User: The target is a head-tail adaptor protein: MRGIGGNAVADIQVKSITRNEIGEQEVTWISEDTLTGWLDLSGGDSKYTTYNAKVQESTHMFVADYKQLSDMIKAENSRMVVNGQVYDIMLIDDPMGMHEQLEIYLKYTGGQ

The starting nanobody is: EVQLVESGGGVVQPGGSLRLSCAASGFTSSFGLMYWYRQAAGIERELIATILNDRFTQMVDSVKGRFTISRDNSENTMYLQMNSLRAEDTGLYYCARRDLGEDLEYYWGQGTLVTVSS

Folding the sequences together gives this model.
């Protein structure tokens, strides 16, 4: 059975930090996976006092059919590129652990 | 106390229509993500539709064009309009909701039965 499909392709990139022999920190972003899904505004309402902090900080959401992501991908070390725009990943969620859909909360960081 | 209550299920002939409702109460946040799942005999529950804060709806391919998910603007009520029903749509329909509080809990309703038979 086909799932929800998507109108956008997201590139999931993992931050790689190395130090060379002279101690300089080198940061690169390495593409680890892609997802096809739907990008939309999250619409959180800060008027309520009990929102999860990562959800409250989010500006967008990417909703995709479930895919087993690499163990290297964590919200705290990863970003998502969709339609040429870069988003910080705030939370990666698999509702109820049922492996049917991924719901990825994103924060748009400007035109970078 | 958190509650999700589905209603609107019943027996209908192929080609018929039903409208399901899901009333939510006791949640600590405004509307978050809400879902419709269904479970046919001998099959695991499957996600069929998602709605996000009244802006975003998605449905799986097998029901696109036949089912419509919606919600009232300020209400804790979600609807599933089911048209052009087929025998394979028979099953127990559950609503589910994500509570967007600190622990990001998920809640299920009890389910409402839809039977499509001639």
């Amino acid at each position: 059975m086909r799932g929800i499909g998507g109108n956008a392709v997201a590139d999931i990139q993992v931050k790689s930090i190395t130090r060379n022999e002279i101690g300089e920190q080198e940061v690169t972003w390495i593409s680890e996976d892609t997802l096809t899904g739907w990008l939309d505004l999250s619409g959180g309402d800060s008027k309520y006092t009990t929102y999860n902090a990562k959800v409250q900080e989010s500006t967008h959401m990417f909703v995709a059919d479930y895919k087993q992501l690499s163990d290297m991908i964590k919200a705290e070390n990863s970003r998502m590129v969709v339609n040429g725009q870069v988003y910080d990943i705030m939370l990666i969620d698999d509702p109820m652990g049922m492996h049917e859909q991924l719901e990825i909360y994103l924060k748009y960081t400007g035109g970078q | 106390e958190v509650q999700l209550v589905e209603s609107g299920g019943g027996v209908v002939q192929p080609g018929g229509s039903l409208r399901l409702s899901c009333a939510a109460s006791g949640f600590t946040s405004s509307f978050g993500l809400m879902y419709w799942y269904r479970q046919a005999a001998g099959i695991e529950r499957e996600l069929i539709a998602t709605i996000l804060n009244d802006r975003f709806t998605q449905m799986v391919d097998s029901v696109k064009g036949r089912f419509t998910i919606s919600r009232d603007n300020s209400e804790n009520t979600m609807y599933l309009q089911m048209n052009s029903l087929r025998a394979e749509d028979t099953g127990l329909y559950y609503c589910a909701r994500r509570d967007l509080g600190e622990d990001l809990e998920y809640y299920w309703g009890q389910g409402t039965l839809v039977t499509v038979s001639s």

Where do they meet?

Expert: The nanobody covers target strands bearing Trp38, Met61, Val63 and Asp93, and loops around Ile4, Tyr48 and Met96. These structures and all the outcomes are computed predictions, with no binding measurements behind them. Numbering runs sequentially along each chain, not by an antibody scheme.

User: Might the G32A variant be expected to bind more poorly?

Expert: No; predicted binding is similar. Neither residue at this CDR1 position keeps a target contact. The start remains the incumbent, the best design so far.

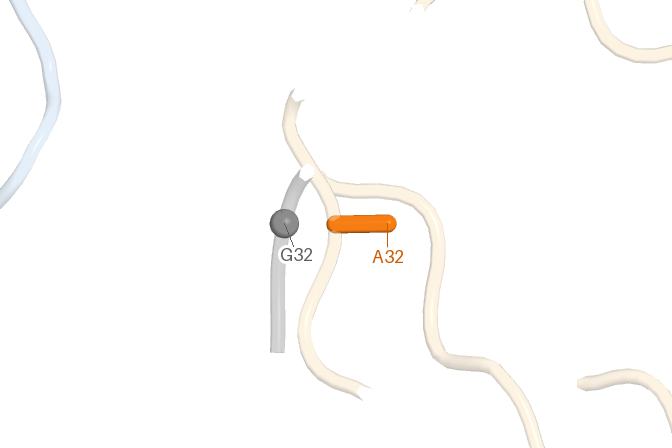
G32A, with no target residue near enough to draw; close-ups show old side chains gray, new ones orange and target residues blue. In every panel, a dashed line is a polar contact in that particular model; the text counts only contacts that most of the models share.

User: Summarise the binding consequence of Q58K/Y106D.

Expert: Enhanced binding is predicted, making this the incumbent. In CDR2, Lys58 still lies against target Ile4 and Trp38, without glutamine's hydrogen bond. In CDR3, Asp106 keeps target Met96 but gives up Asp93 and Pro95. Binder Phe56 trades target Trp38 for Met61, and binder Leu104 reaches Leu91. Neither edit can be credited separately here.

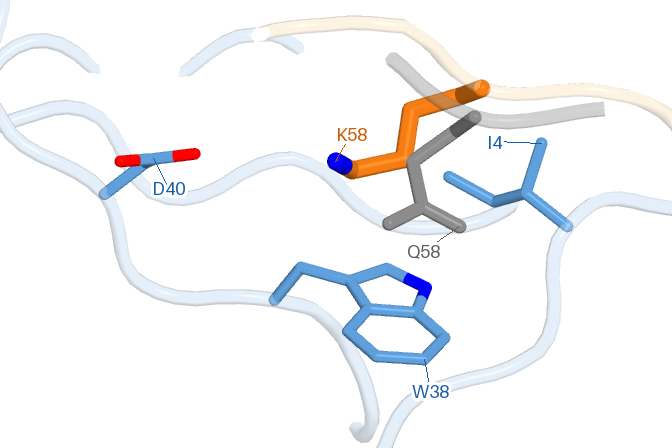
Q58K beside target Ile4, Trp38 and Asp40.

User: Is F56Y/L100F harmful or helpful?

Expert: Neither, by prediction, so the incumbent stays. In CDR3, Phe100 adds packing against target Asn52, Val55 and Tyr105, while CDR2's Tyr56 loses Met61 and Val63, keeping only Asp40.

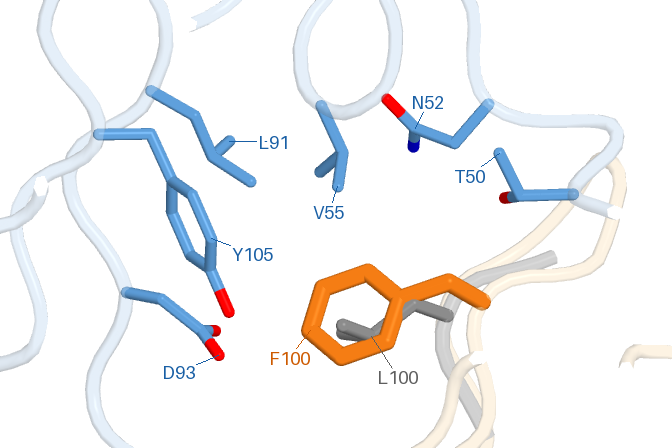
L100F among target Asn52, Val55, Leu91 and Tyr105.

User: Relative to the incumbent, would L100F alone raise or lower binding?

Expert: It is expected to raise it, and is carried forward. The ring again meets target Asn52, Val55 and Tyr105. This suggests F56Y cancels the benefit, perhaps because its hydroxyl suits the nonpolar Met61 and Val63 poorly.

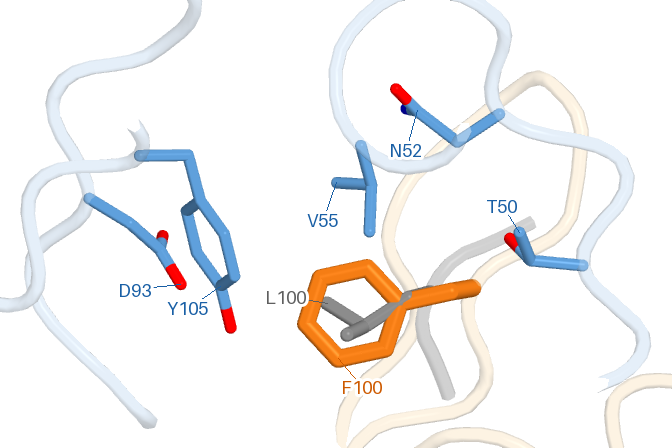
L100F with target Thr50, Asn52, Val55 and Tyr105.

User: Might G32A/K58L bind more poorly?

Expert: No; it is predicted to bind better and becomes the incumbent. Leu58 adds target Val63 to Ile4 and Trp38, replacing a charge on a hydrophobic patch. Ala32 still has no lasting contact and is neutral alone, so leucine probably supplies the gain.

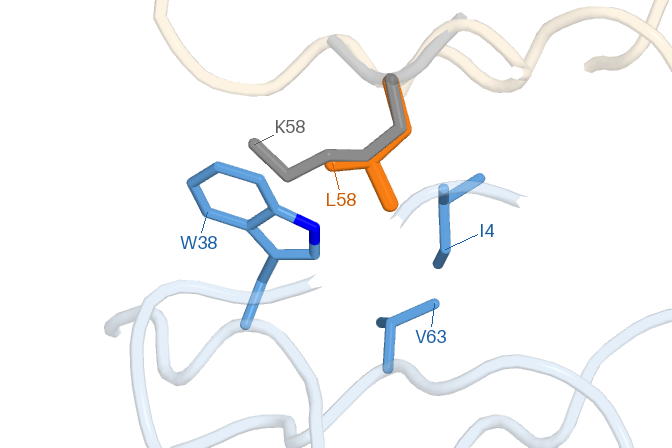
K58L beside target Ile4, Trp38 and Val63.

User: Summarise what D106Y does to binding.

Expert: Reduced binding is predicted, so Asp106 stays. Tyrosine regains target Pro95 and the hydrogen bond to Asp93, but binder Arg98 loses target Met96 and binder Trp108 loses Met98. The larger ring may unsettle its neighbours.

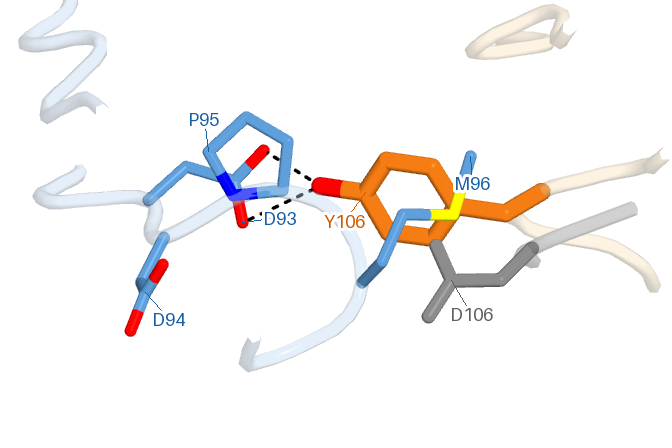
D106Y near target Asp93, Pro95 and Met96.

User: Is A96F harmful or helpful?

Expert: Very harmful, the prediction suggests. Binder Ala96, at the base of CDR3, rests against target Met96. With phenylalanine the complex cannot be modelled reliably, possibly because there is no room for a ring.

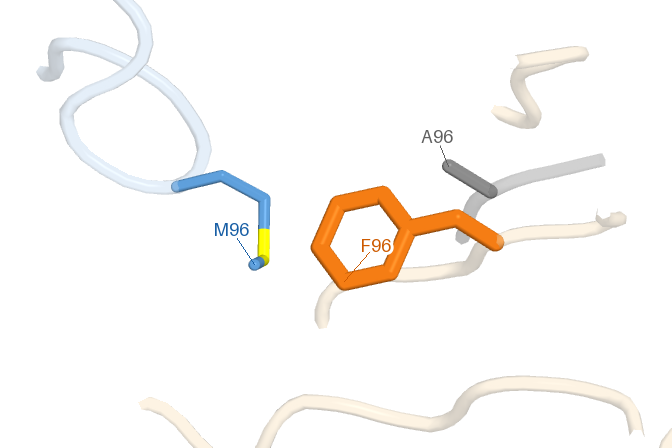
A96F beside target Met96.

User: Would S29F raise or lower binding against the incumbent?

Expert: Lower it, by prediction. In CDR1, Ser29 hydrogen-bonds to the backbone of target Thr49, whereas phenylalanine finds no stable partner. Binder Ser30 and Phe31 also lose their bonds to Thr49, so serine may help seat the loop.

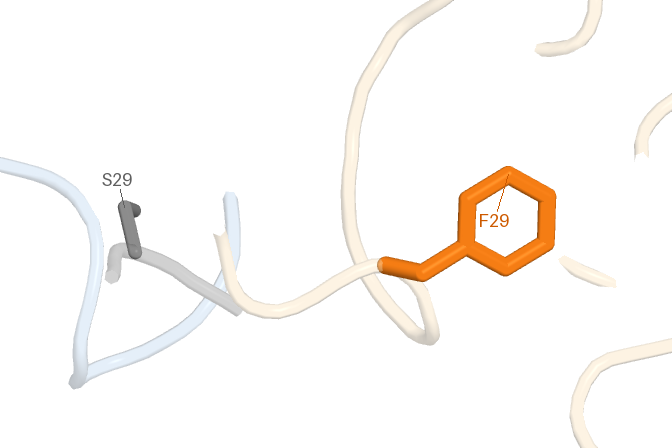
S29F, with the old binder laid onto the new pose and no target residue near enough to draw.

User: Might F56R be expected to bind more poorly?

Expert: Yes, much poorer binding is expected. Phenylalanine's packing against target Asp40, Met61 and Val63 gives way to a hydrogen bond with the Leu39 backbone, and CDR1 loses bonds to target Thr49. A charged group seems a poor cover for this largely nonpolar patch.

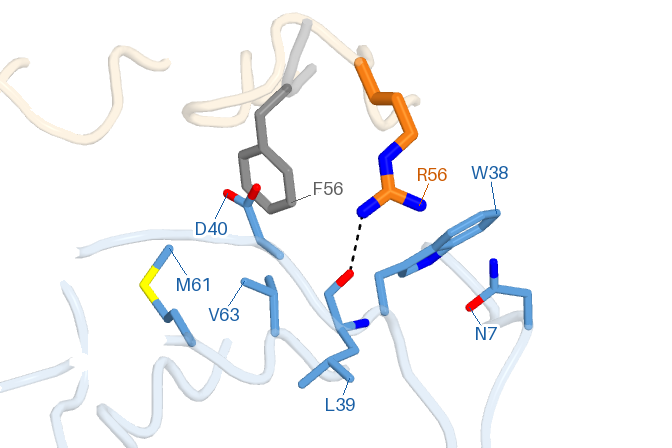
F56R among target Leu39, Asp40, Met61 and Val63.

User: Summarise the consequence of L104E.

Expert: Predicted binding is essentially unaltered, and leucine stays. This CDR3 position loses target Leu91 and brings a negative charge near Asp93. That looks unfavorable, though new packing by neighbouring binder residues against target Tyr51 and Asn52 may compensate.

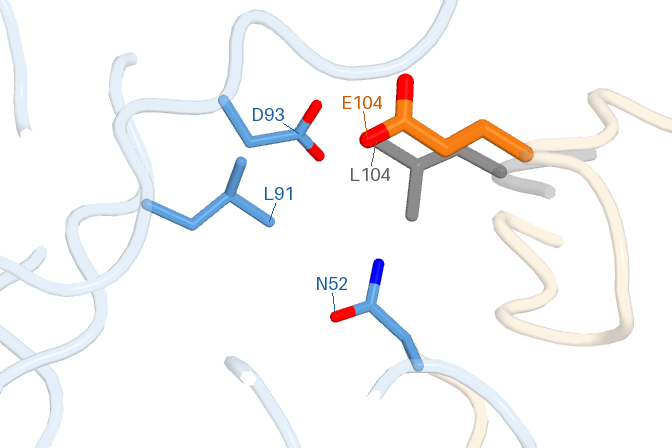
L104E near target Asn52, Leu91 and Asp93.

User: Is L58V/M59Y harmful or helpful?

Expert: Neither, as modelled, so the pair is not kept. Val58 reaches the same target Ile4, Trp38 and Val63 as leucine, suggesting a smaller hydrophobic group suffices. Either residue at 59 only grazes target Gly3 and Ile4.

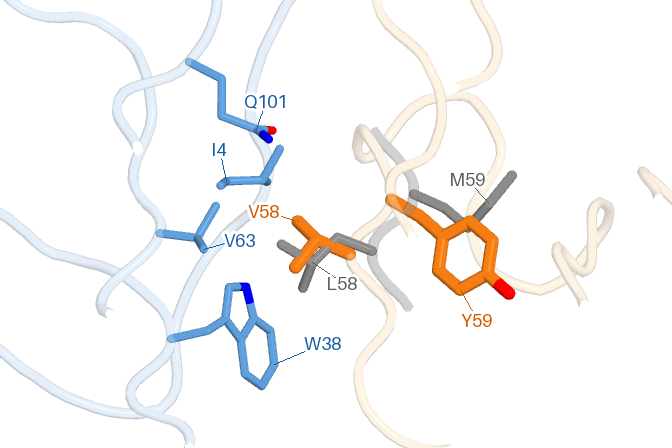
L58V/M59Y with target Ile4, Trp38, Val63 and Gln101.

User: Relative to the incumbent, would F31Y/L104Q raise or lower binding?

Expert: Neither; little change is expected, and the incumbent stands. In CDR1, Tyr31 retains the ring's contacts with target Tyr48, Val55 and Tyr105 and adds Thr50. Gln104 merely brushes target Leu91, so leucine's packing there again appears dispensable.

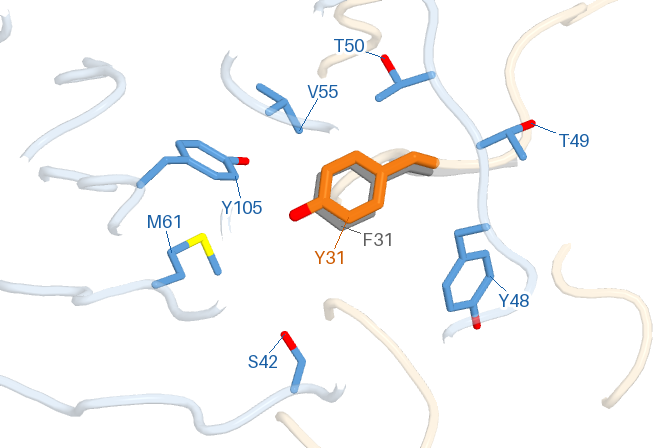
F31Y among target Tyr48, Thr50, Val55 and Tyr105.

User: Might S30D/E102Y bind more poorly?

Expert: No; similar binding is expected, and neither edit is retained. Asp30 loses serine's hydrogen bonds to target Thr49, while CDR3's Tyr102 settles against Tyr51, which glutamate only skims. The effects may offset each other, or both may be small.

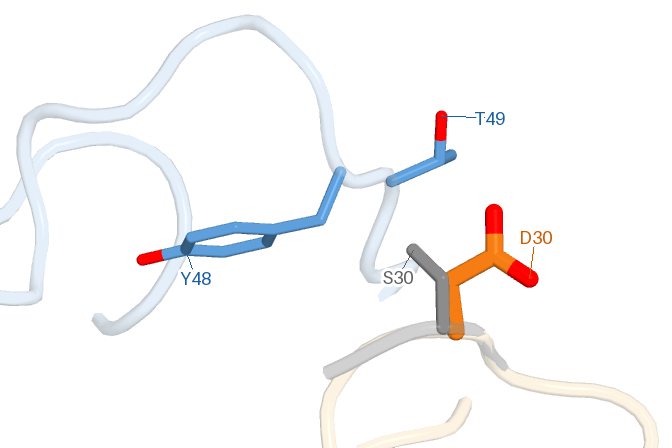
S30D beside target Tyr48 and Thr49.

User: Summarise the binding consequence of F100L.

Expert: Enhanced binding is predicted, giving a new incumbent. Leucine now reaches target Val55 and Tyr105, as phenylalanine does, and keeps the backbone bond to Asn52 while losing those to Thr50 and Tyr51. CDR1 rearranges its bonds, pairing the backbones of Ser29 and Phe31 with target Thr49 and Thr50. The opposite edit is favored before G32A/K58L, so the preference may depend on context; the contacts do not clearly explain it.

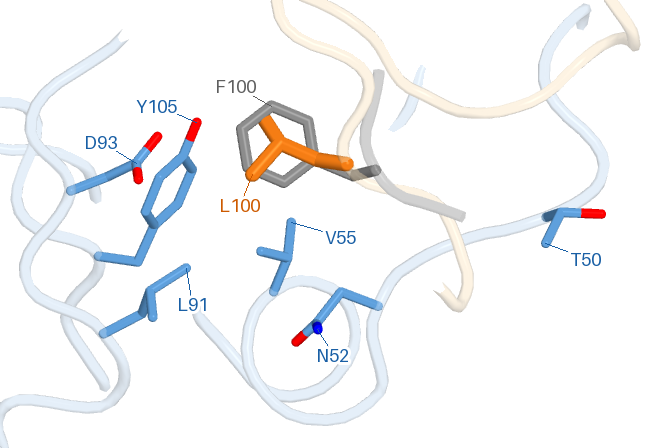
F100L among target Thr50, Asn52, Val55 and Tyr105.

User: Is L104P/D106Y harmful or helpful?

Expert: Strongly harmful, by prediction. Pro104 loses leucine's contact with target Asn52, and CDR1 loses its bonds to Thr49 and Thr50, although Tyr106 gains target Asp93 and Pro95. D106Y is already unfavorable alone, and proline may add to the cost by constraining CDR3.

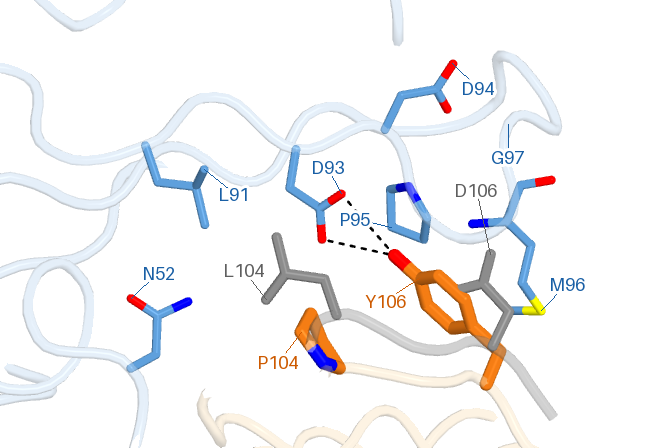
L104P/D106Y near target Asn52, Asp93, Pro95 and Met96.

User: Would F31V/L58G raise or lower binding?

Expert: It is expected to lower it sharply. Val31 keeps target Tyr51 but loses Tyr48, Val55, Tyr105 and the backbone bond to Thr50. Gly58 has no side chain to cover target Ile4, Trp38 and Val63. Two hydrophobic patches lose packing together, so the cost cannot be apportioned.

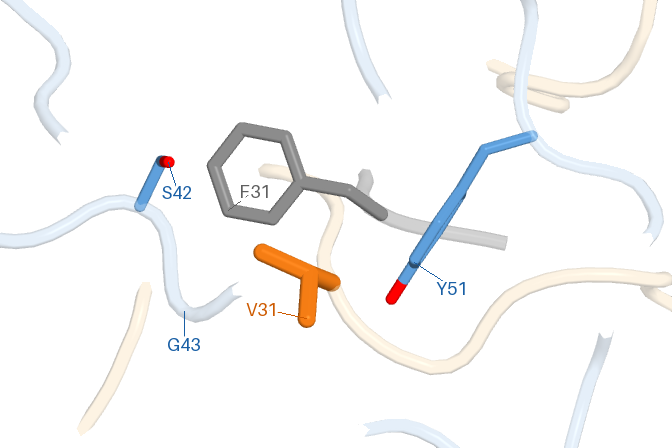
F31V with target Ser42, Gly43 and Tyr51, the old binder laid onto the new pose.

User: Might G101R/Y107R bind more poorly?

Expert: Yes, poorer binding is expected. In CDR3, Arg101 leans on target Thr50 and Tyr51 but loses glycine's backbone bond to Asn52, and CDR1's bonds to target Thr49 and Thr50 disappear. Position 107 hardly reaches target Met96 either way, which points toward G101R without isolating it.

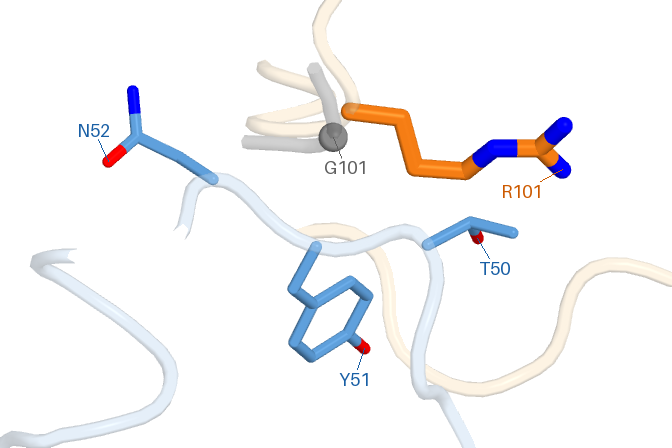
G101R beside target Thr50, Tyr51 and Asn52.

User: Which design is best overall?

Expert: The one carrying G32A/Q58L/Y106D, with Leu100 restored. It has a confidently modelled interface and is predicted to bind far better than the start.

Its sequence is: EVQLVESGGGVVQPGGSLRLSCAASGFTSSFALMYWYRQAAGIERELIATILNDRFTLMVDSVKGRFTISRDNSENTMYLQMNSLRAEDTGLYYCARRDLGEDLEDYWGQGTLVTVSS

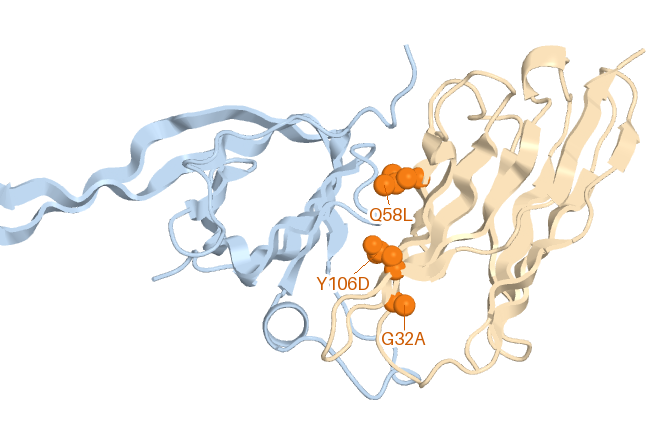
The final complex, with the target pale blue, the binder pale orange and side chains differing from the start as orange spheres.

User: What does this target want from a binder?

Expert: The predictions favor hydrophobic cover on two patches. Target Ile4, Trp38 and Val63 suit leucine, or probably valine, at binder position 58, with Phe56 alongside. Target Val55 and Tyr105 suit an aromatic ring at binder 31 and, in this background, leucine at 100.

Around target Met96, they favor the binder's small Ala96 and Asp106, while binder Ser29 and Gly101 appear to preserve backbone bonds to the target loop from Thr49 to Asn52. Binder Tyr35 and Arg98 pair with target Glu103 and Asp93, and binder Tyr37 and Trp108 cover Met96 and Met98, though no variant tests them.

Binder positions 30, 32, 59, 102 and 104 tolerate some change. The predictions disfavor phenylalanine at 29 or 96, arginine and probably tyrosine at 56, and tyrosine at 106, as well as the pairs F31V/L58G, L104P/D106Y and G101R/Y107R.